Mutating a minibinder against a Lachnospiraceae phage portal protein

This site poses a problem of mixed chemistry: a binder has to cover nonpolar side chains on the target's helices and an adjoining loop while accommodating the lysines, arginine and acidic residues scattered among them. The target was a phage portal protein from Lachnospiraceae, possibly a single domain of it. All structures and binding effects described here were computed, and none was measured.

Target sequence: MGDLKYFLMDNALKNKGEYVFVSDRFKDEKGNVQKWYIAPVTERENEDIKRSVGFFDGVVKDNVEKYICKLCVRCVKNPDLNSVQLQESYGVFGGEALLKTMLYAGEYSNLVKAVREINGFDKKFEDIKEEAKN

Starting binder, 64 residues: MTLRELLSRVGREPIGSTPEALEIIEEAKEIAEEIAEDMGESEDPAHSVFVVNIAIDFLQAQRQ

Structure prediction before any mutation:
């Protein structure tokens, strides 16, 4: 029988954020590229993000794109996309508008890939085996 | 990727393959393909699985 104490919050390993390469356009004074720090979401957070998207005139593609952006904003811990100073430097309000304004399209896609991977949204073991056969 | 291959990868086997369930899954596949093209990820199965699952969630909620 398992021991409940190993599952208590204080004994759970904390979320492991990762530094990831998103863009080479943000450098310190020495020219060193600044990596982004991202962390996974809990299922409660994921459900909250889905709920916050809502439904707009039945255009599901728009809802999916909005969800993806909101997920990225929630996962990015550095830079702080909620910083008013950062948002104002790009002339926008809100982390979603900031993210889409500050990143080129390919850079945004790189961030989405990293966020997908850290949350484990995209693979099952059986799927990996089938790909390897191909 | 064929629809059959995609369904195997997302691990969704509907209880009862009604025309309505198949319509949702096919629509989710089309949405995922458009988003993948927009993002330059058309040949990434991991991206497809991720987006199809999200699209199914929204399509199901829309139809309730």
């Amino acid at each position: 029988m398992g021991d409940l104490k190993y599952f208590l919050m204080d004994n759970a390993l904390k979320n492991k954020g990762e530094y990831v390469f998103v863009s080479d356009r943000f450098k310190d004074e020495k020219g060193n590229v600044q990596k982004w720090y991202i962390a996974p979401v809990t299922e409660r957070e994921n459900e909250d993000i889905k709920r916050s998207v809502g439904f707009f005139d039945g255009v599901v593609k728009d809802n999916v794109e909005k969800y993806i952006c909101k997920l990225c904003v929630r996962c990015v811990k550095n830079p702080d996309l909620n910083s008013v100073q950062l948002q104002e430097s790009y002339g926008v309000f809100g982390g979603e508008a900031l993210l889409k304004t500050m990143l080129y399209a390919g850079e945004y896609s790189n961030l989405v890939k990293a966020v997908r991977e850290i949350n484990g949204f995209d693979k099952k073991f059986e799927d990996i085996k089938e790909e390897a056969k191909n | 990727m064929t629809l059959r291959e995609l369904l195997s990868r997302v691990g969704r086997e509907p209880i009862g393959s009604t025309p309505e369930a198949l319509e949702i899954i096919e629509e989710a596949k089309e949405i995922a393909e458009e988003i993948a093209e927009d993002m330059g990820e058309s040949e990434d199965p991991a991206h497809s699985v991720f987006v199809v699952n999200i699209a199914i969630d929204f399509l199901q909620a829309q139809r309730q």

In the starting model, the binder's second helix lay along target V60, K61, V64 and E65, while its third helix reached from target F55 across Y67 and I68 to F121. Each round tested a mutation in the parent, meaning the best design up to that point.

1. H47R, early in the binder's third helix, was predicted to be harmful. The histidine had only grazed target R116, and the arginine merely brushed target K123. Binder D44 lost its salt bridge to R116, although binder E41 formed one instead and binder A46 reached target F125. A positive charge may have been unwelcome among these basic neighbours, and the mutation was dropped.

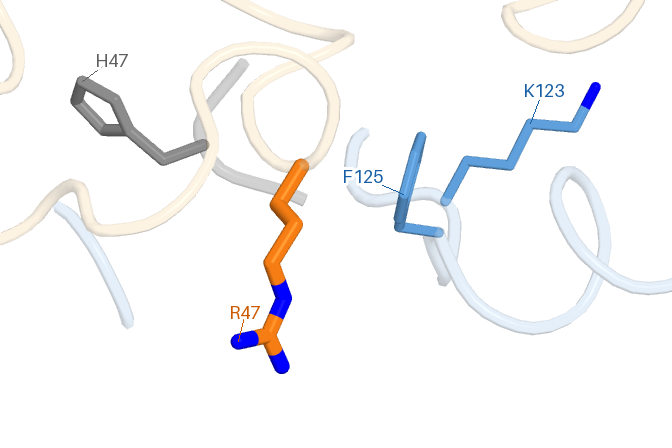
H47R near target K123 and F125, with the old binder laid onto the new pose, the old side chain in gray, the new one in orange and target residues in blue. These views use one predicted model apiece and draw its polar contacts as dashes; only those that persist from model to model count as bonds in the text.

2. L59I, late in the third helix, was predicted to be harmless. Both isomers rested against target V60, suggesting that this nonpolar contact tolerated a change in branching. Nearby binder residues picked up contacts with target K50, F55 and F56 to no net advantage, so leucine stayed.

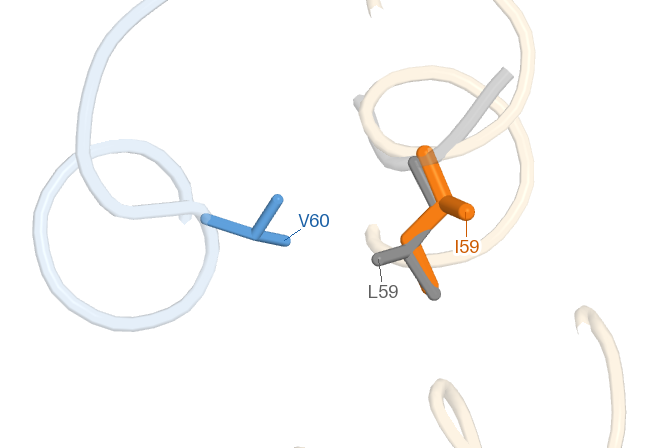
L59I beside target V60.

3. Q62T, near the end of the same helix, also came out as harmless in the prediction. Glutamine had hydrogen-bonded to the backbone of G58 in the target's loop, whereas the shorter threonine only skimmed target F55 and V60. That bond was apparently dispensable here, but with nothing gained the parent stood.

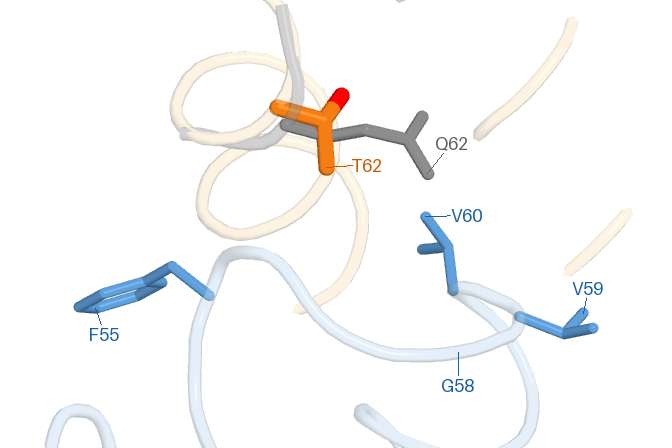
Q62T with target F55, G58, V59 and V60.

4. For A61I, one position earlier, the predicted effect was neutral. Alanine already touched F55 in the target's loop, and isoleucine found no further partner. There seemed to be room for a larger nonpolar group but no reward for it, and alanine was retained.

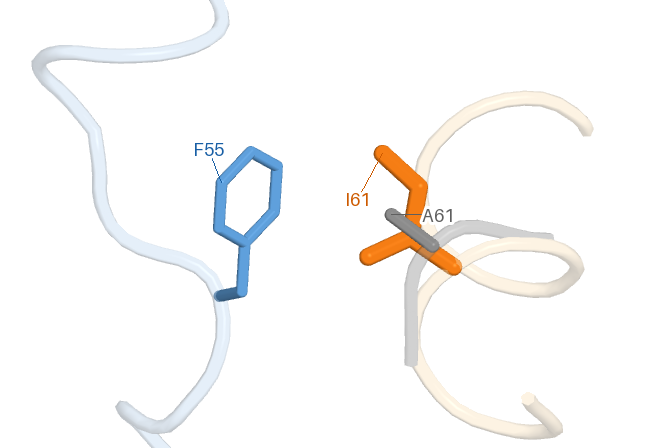
A61I beside target F55.

5. G11V, in the binder's first helix, was predicted to be harmless. Neither residue made a lasting contact with the target, which probably explained the indifference. Binder V10 did reach target K124, and binder A46 met target F125, but the mutation was not carried forward.

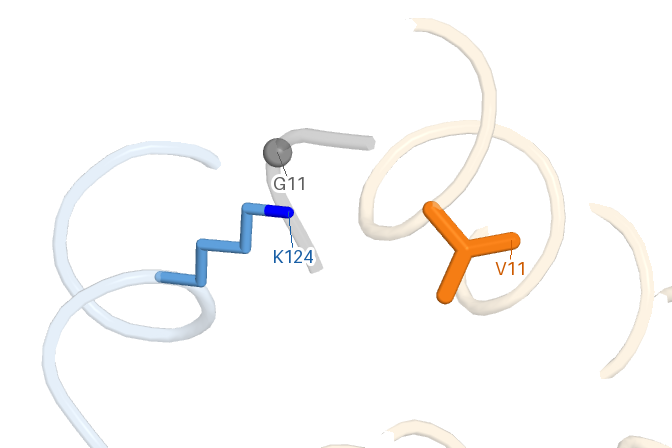
G11V and target K124, with the old binder laid onto the new pose.

6. H47F, in the third helix, was predicted to be helpful. Where histidine had scarcely met target R116, phenylalanine settled against it. Farther along, binder D57 gained contact with target F55, and binder F58 with target K50 and V60. A nonpolar ring can lie against either the aliphatic stem or the flat charged head of an arginine, which plausibly suited this spot better than the more polar histidine or the cationic arginine. This design became the parent.

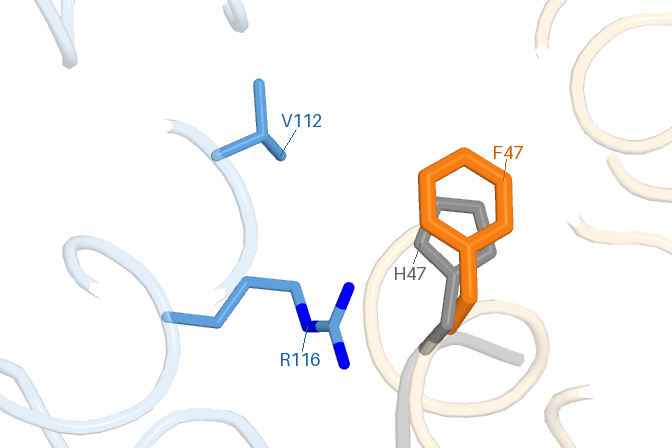
H47F with target V112 and R116.

7. The prediction for Q62Y, at the far end of that helix, was harmful. In this parent, glutamine lay against target F56 and D57 and hydrogen-bonded to the backbone of target D57 and G58. Tyrosine made only glancing contact with target F55 and G58, and neighbouring binder residues lost contacts with target F55, F56 and V60. Since threonine had been tolerated earlier, the ring's bulk was a likelier culprit than lost hydrogen bonding alone. Glutamine stayed.

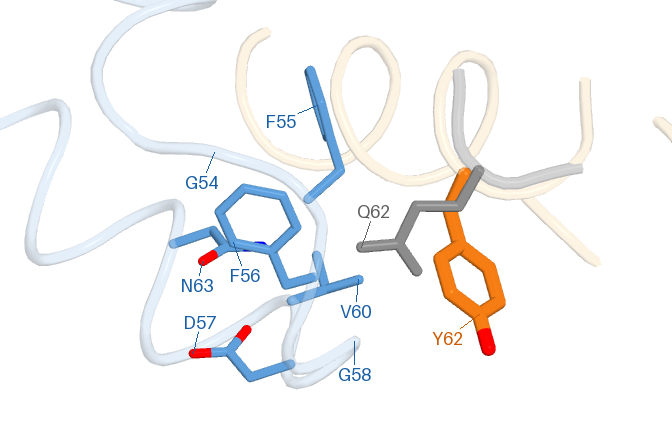
Q62Y beside the target loop from G54 to G58, with target V60 and N63.

8. V49Y, in the third helix, was predicted to be harmless. Valine had lacked a steady partner in this parent, while tyrosine lay against target K124, F125 and I128. Binder L6 also reached target F125 and I128, and binder M1 met target A132. An aromatic ring seemed a reasonable match for this largely nonpolar patch, and the contacts did not explain why it brought no benefit. The parent was unchanged.

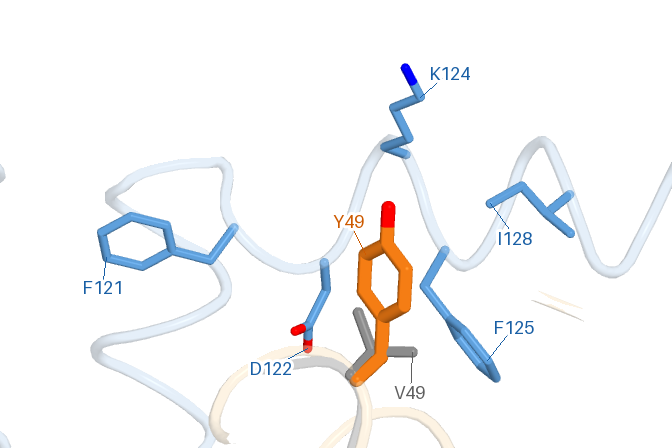
V49Y with target F121, D122, K124, F125 and I128.

9. With I54T, midway along the third helix, the predicted effect was again neutral. Threonine kept isoleucine's contacts with target V64 and Y67. Both side chains branch at the beta carbon, so threonine may have preserved enough of the shape to offset its smaller size and polar hydroxyl. It was not adopted.

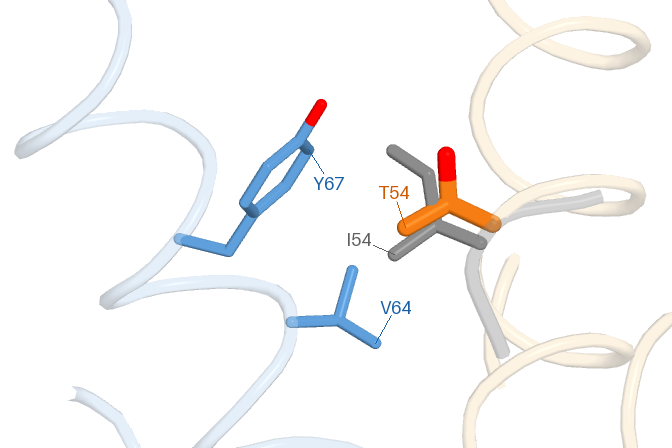
I54T against target V64 and Y67.

10. V51E, about a turn earlier, was predicted to be very harmful. Valine had sat just within reach of target V64 and I68. Glutamate formed a salt bridge with target R116, and binder F50 gained target Y67, but the far end of the helix lost contacts with target K50, F55 and F56. Stripping water from a carboxylate in such nonpolar surroundings probably cost more than the ion pair returned, and valine was kept.

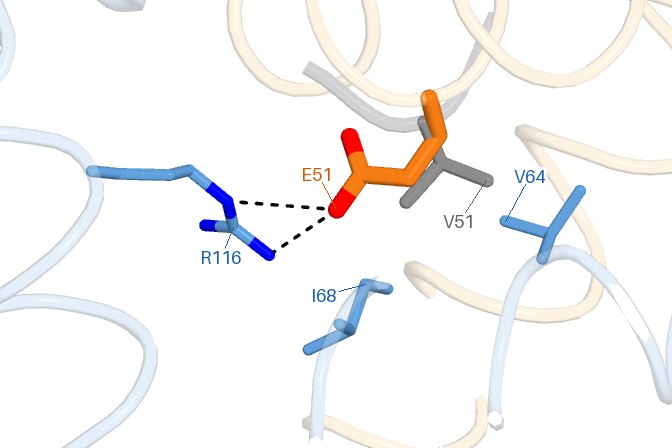
V51E with target V64, I68 and R116.

11. F58M, later in the third helix, was harmful according to the prediction. Phenylalanine had nestled among target K50, V53, G54, F55, V60, N63, V64 and Y67. Methionine held on to F55, V60, N63 and V64 but let go of the rest, although binder F50 picked up Y67. A slender, flexible chain apparently could not fill the space as a broad ring did, so the parent stood.

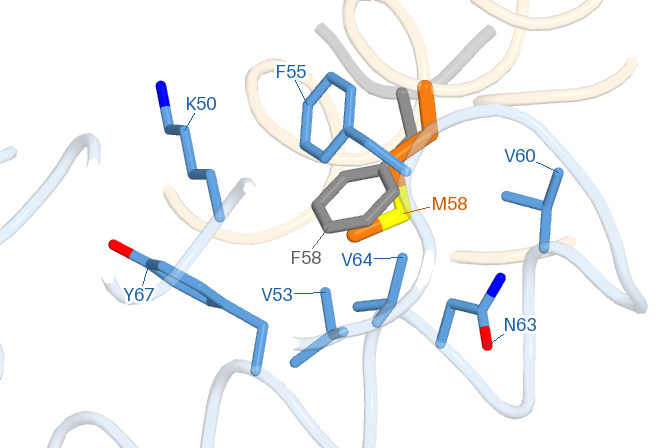
F58M among target K50, V53, F55, V60, N63, V64 and Y67.

12. F58T, at the same position, was likewise predicted to be harmful. Of the ring's partners, threonine retained only target F55 and V60, and binder D57 lost its contact with F55. Together with methionine, this suggested that the hollow between the target's loop and helices needed a large, flat side chain. Phenylalanine remained.

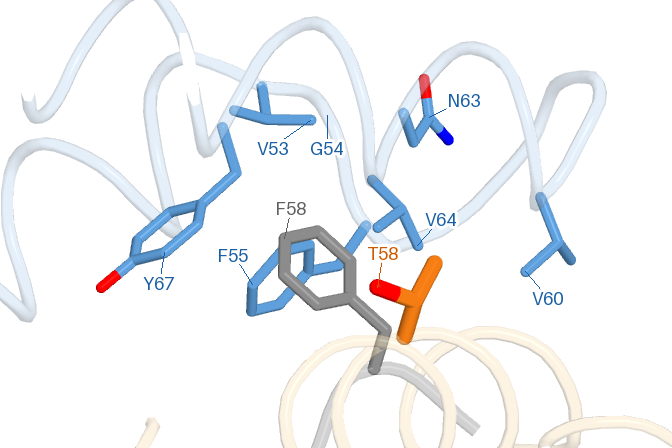
F58T among target V53, G54, F55, V60, N63, V64 and Y67.

13. D44P, in the binder loop leading into the third helix, was predicted to be severely harmful. Aspartate had formed a salt bridge with target R116, whereas proline had no stable partner. Binder E41 took over the bridge, but binder M39, F50 and D57 lost contacts with target Y108, I68 and F55, respectively. Such scattered losses suggested that a proline directly before binder P45 had distorted the loop and shifted the helices, besides removing a useful charge. The mutation was discarded.

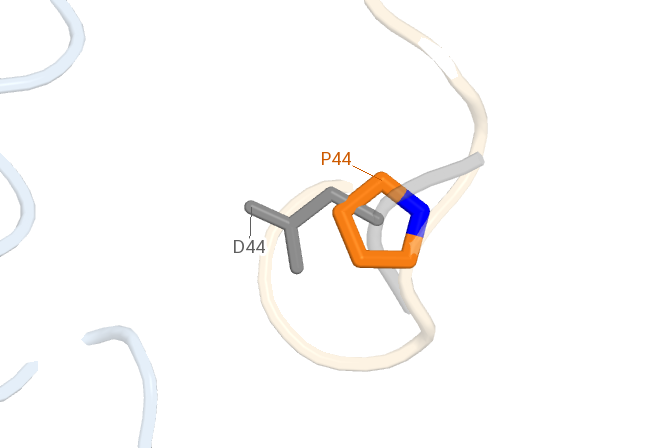
D44P, with the old binder laid onto the new pose and no target residue close enough to be drawn.

14. For D38E, late in the second helix, the predicted effect was helpful. Like aspartate, glutamate formed a salt bridge with target K61 and sat near the like charge of target E65. The new contacts were in the first helix, where binder L6 met target F125 and I128 and binder R9 paired with target E131. Glutamate's longer reach and greater helix propensity may have seated the binder better, though the unchanged local contacts left the cause uncertain. This design became the parent.

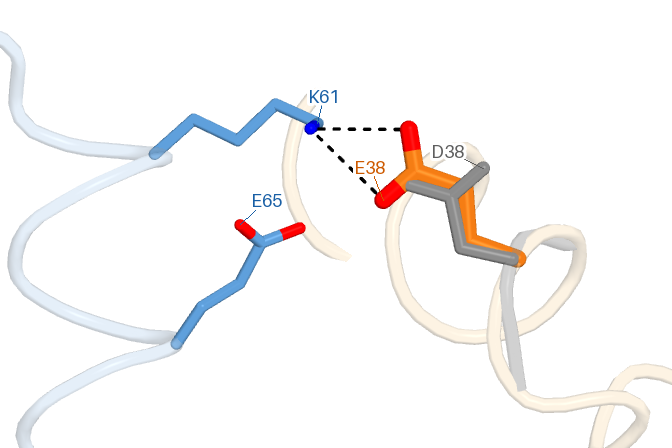
D38E with target K61 and E65.

15. F47M, in the third helix, was predicted to be strongly harmful. In this parent the ring rested against target V112, and methionine did too. Binder M39 gained V112 and binder F50 gained target L71, but the first helix lost its contacts with target F125, I128 and E131. Alongside histidine and arginine, this implied a preference for a side chain both rigid and nonpolar, although the local contact did not account for so large a penalty. Phenylalanine was kept.

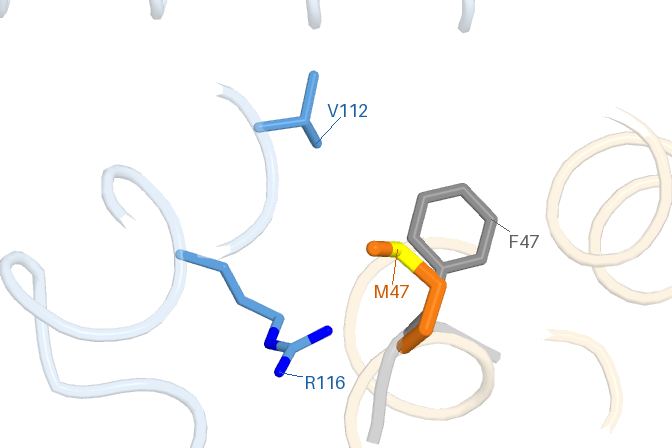
F47M with target V112 and R116.

16. I35V, in the second helix, was predicted to be harmful. Isoleucine had spanned target K61, V64 and E65, while valine reached only K61. The missing methylene group probably left a gap over V64 and the aliphatic part of E65, and isoleucine stayed.

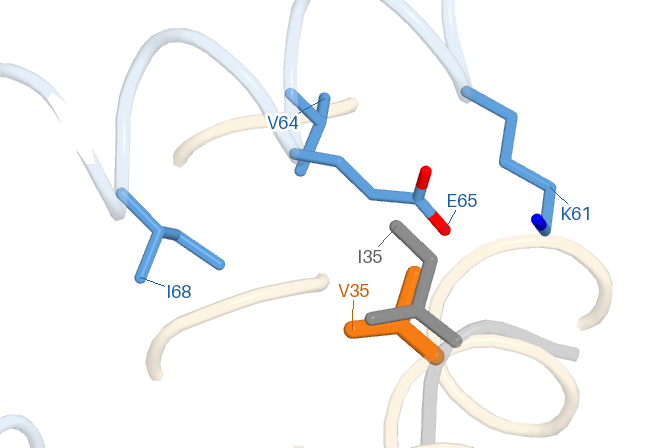
I35V with target K61, V64, E65 and I68.

The best design overall was the one from round 14, carrying H47F and D38E. It was predicted to bind far better than the starting design, and its interface was modelled with confidence.

Final binder: MTLRELLSRVGREPIGSTPEALEIIEEAKEIAEEIAEEMGESEDPAFSVFVVNIAIDFLQAQRQ

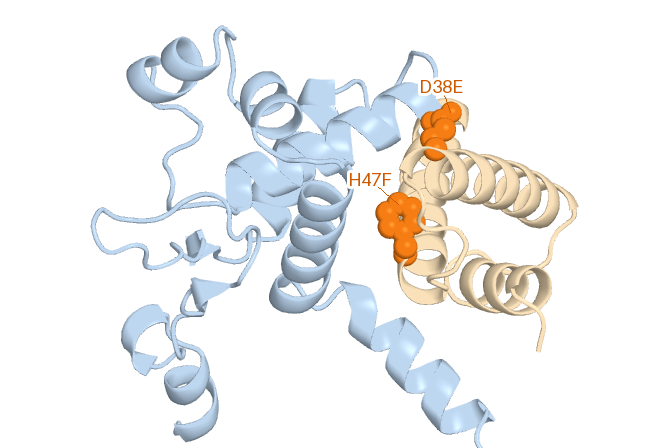
The final complex, with the target in pale blue, the binder in pale orange and the side chains that differ from the start as orange spheres.

For this target, the predictions favored a well-filled nonpolar interface with charges at its edges. On the binder, that meant phenylalanine at 58 between target F55 and Y67, phenylalanine at 47 beside target V112 and R116, and the full length of isoleucine at 35 over target V64. They also favored glutamate at 38 facing target K61 and aspartate at 44 facing target R116. Binder F50 against target I68 and F121, and the first helix against target F125, I128 and E131, completed the modelled interface, though those contacting residues were never mutated.

Binder positions 11, 49, 54, 59 and 61 tolerated the substitutions tried, and extra contacts alone did not ensure a predicted gain. The changes to avoid were smaller or more flexible side chains at 35, 47 and 58, a positive charge at 47, proline at 44, a bulky ring at 62, and a carboxylate at 51, even one that formed a salt bridge.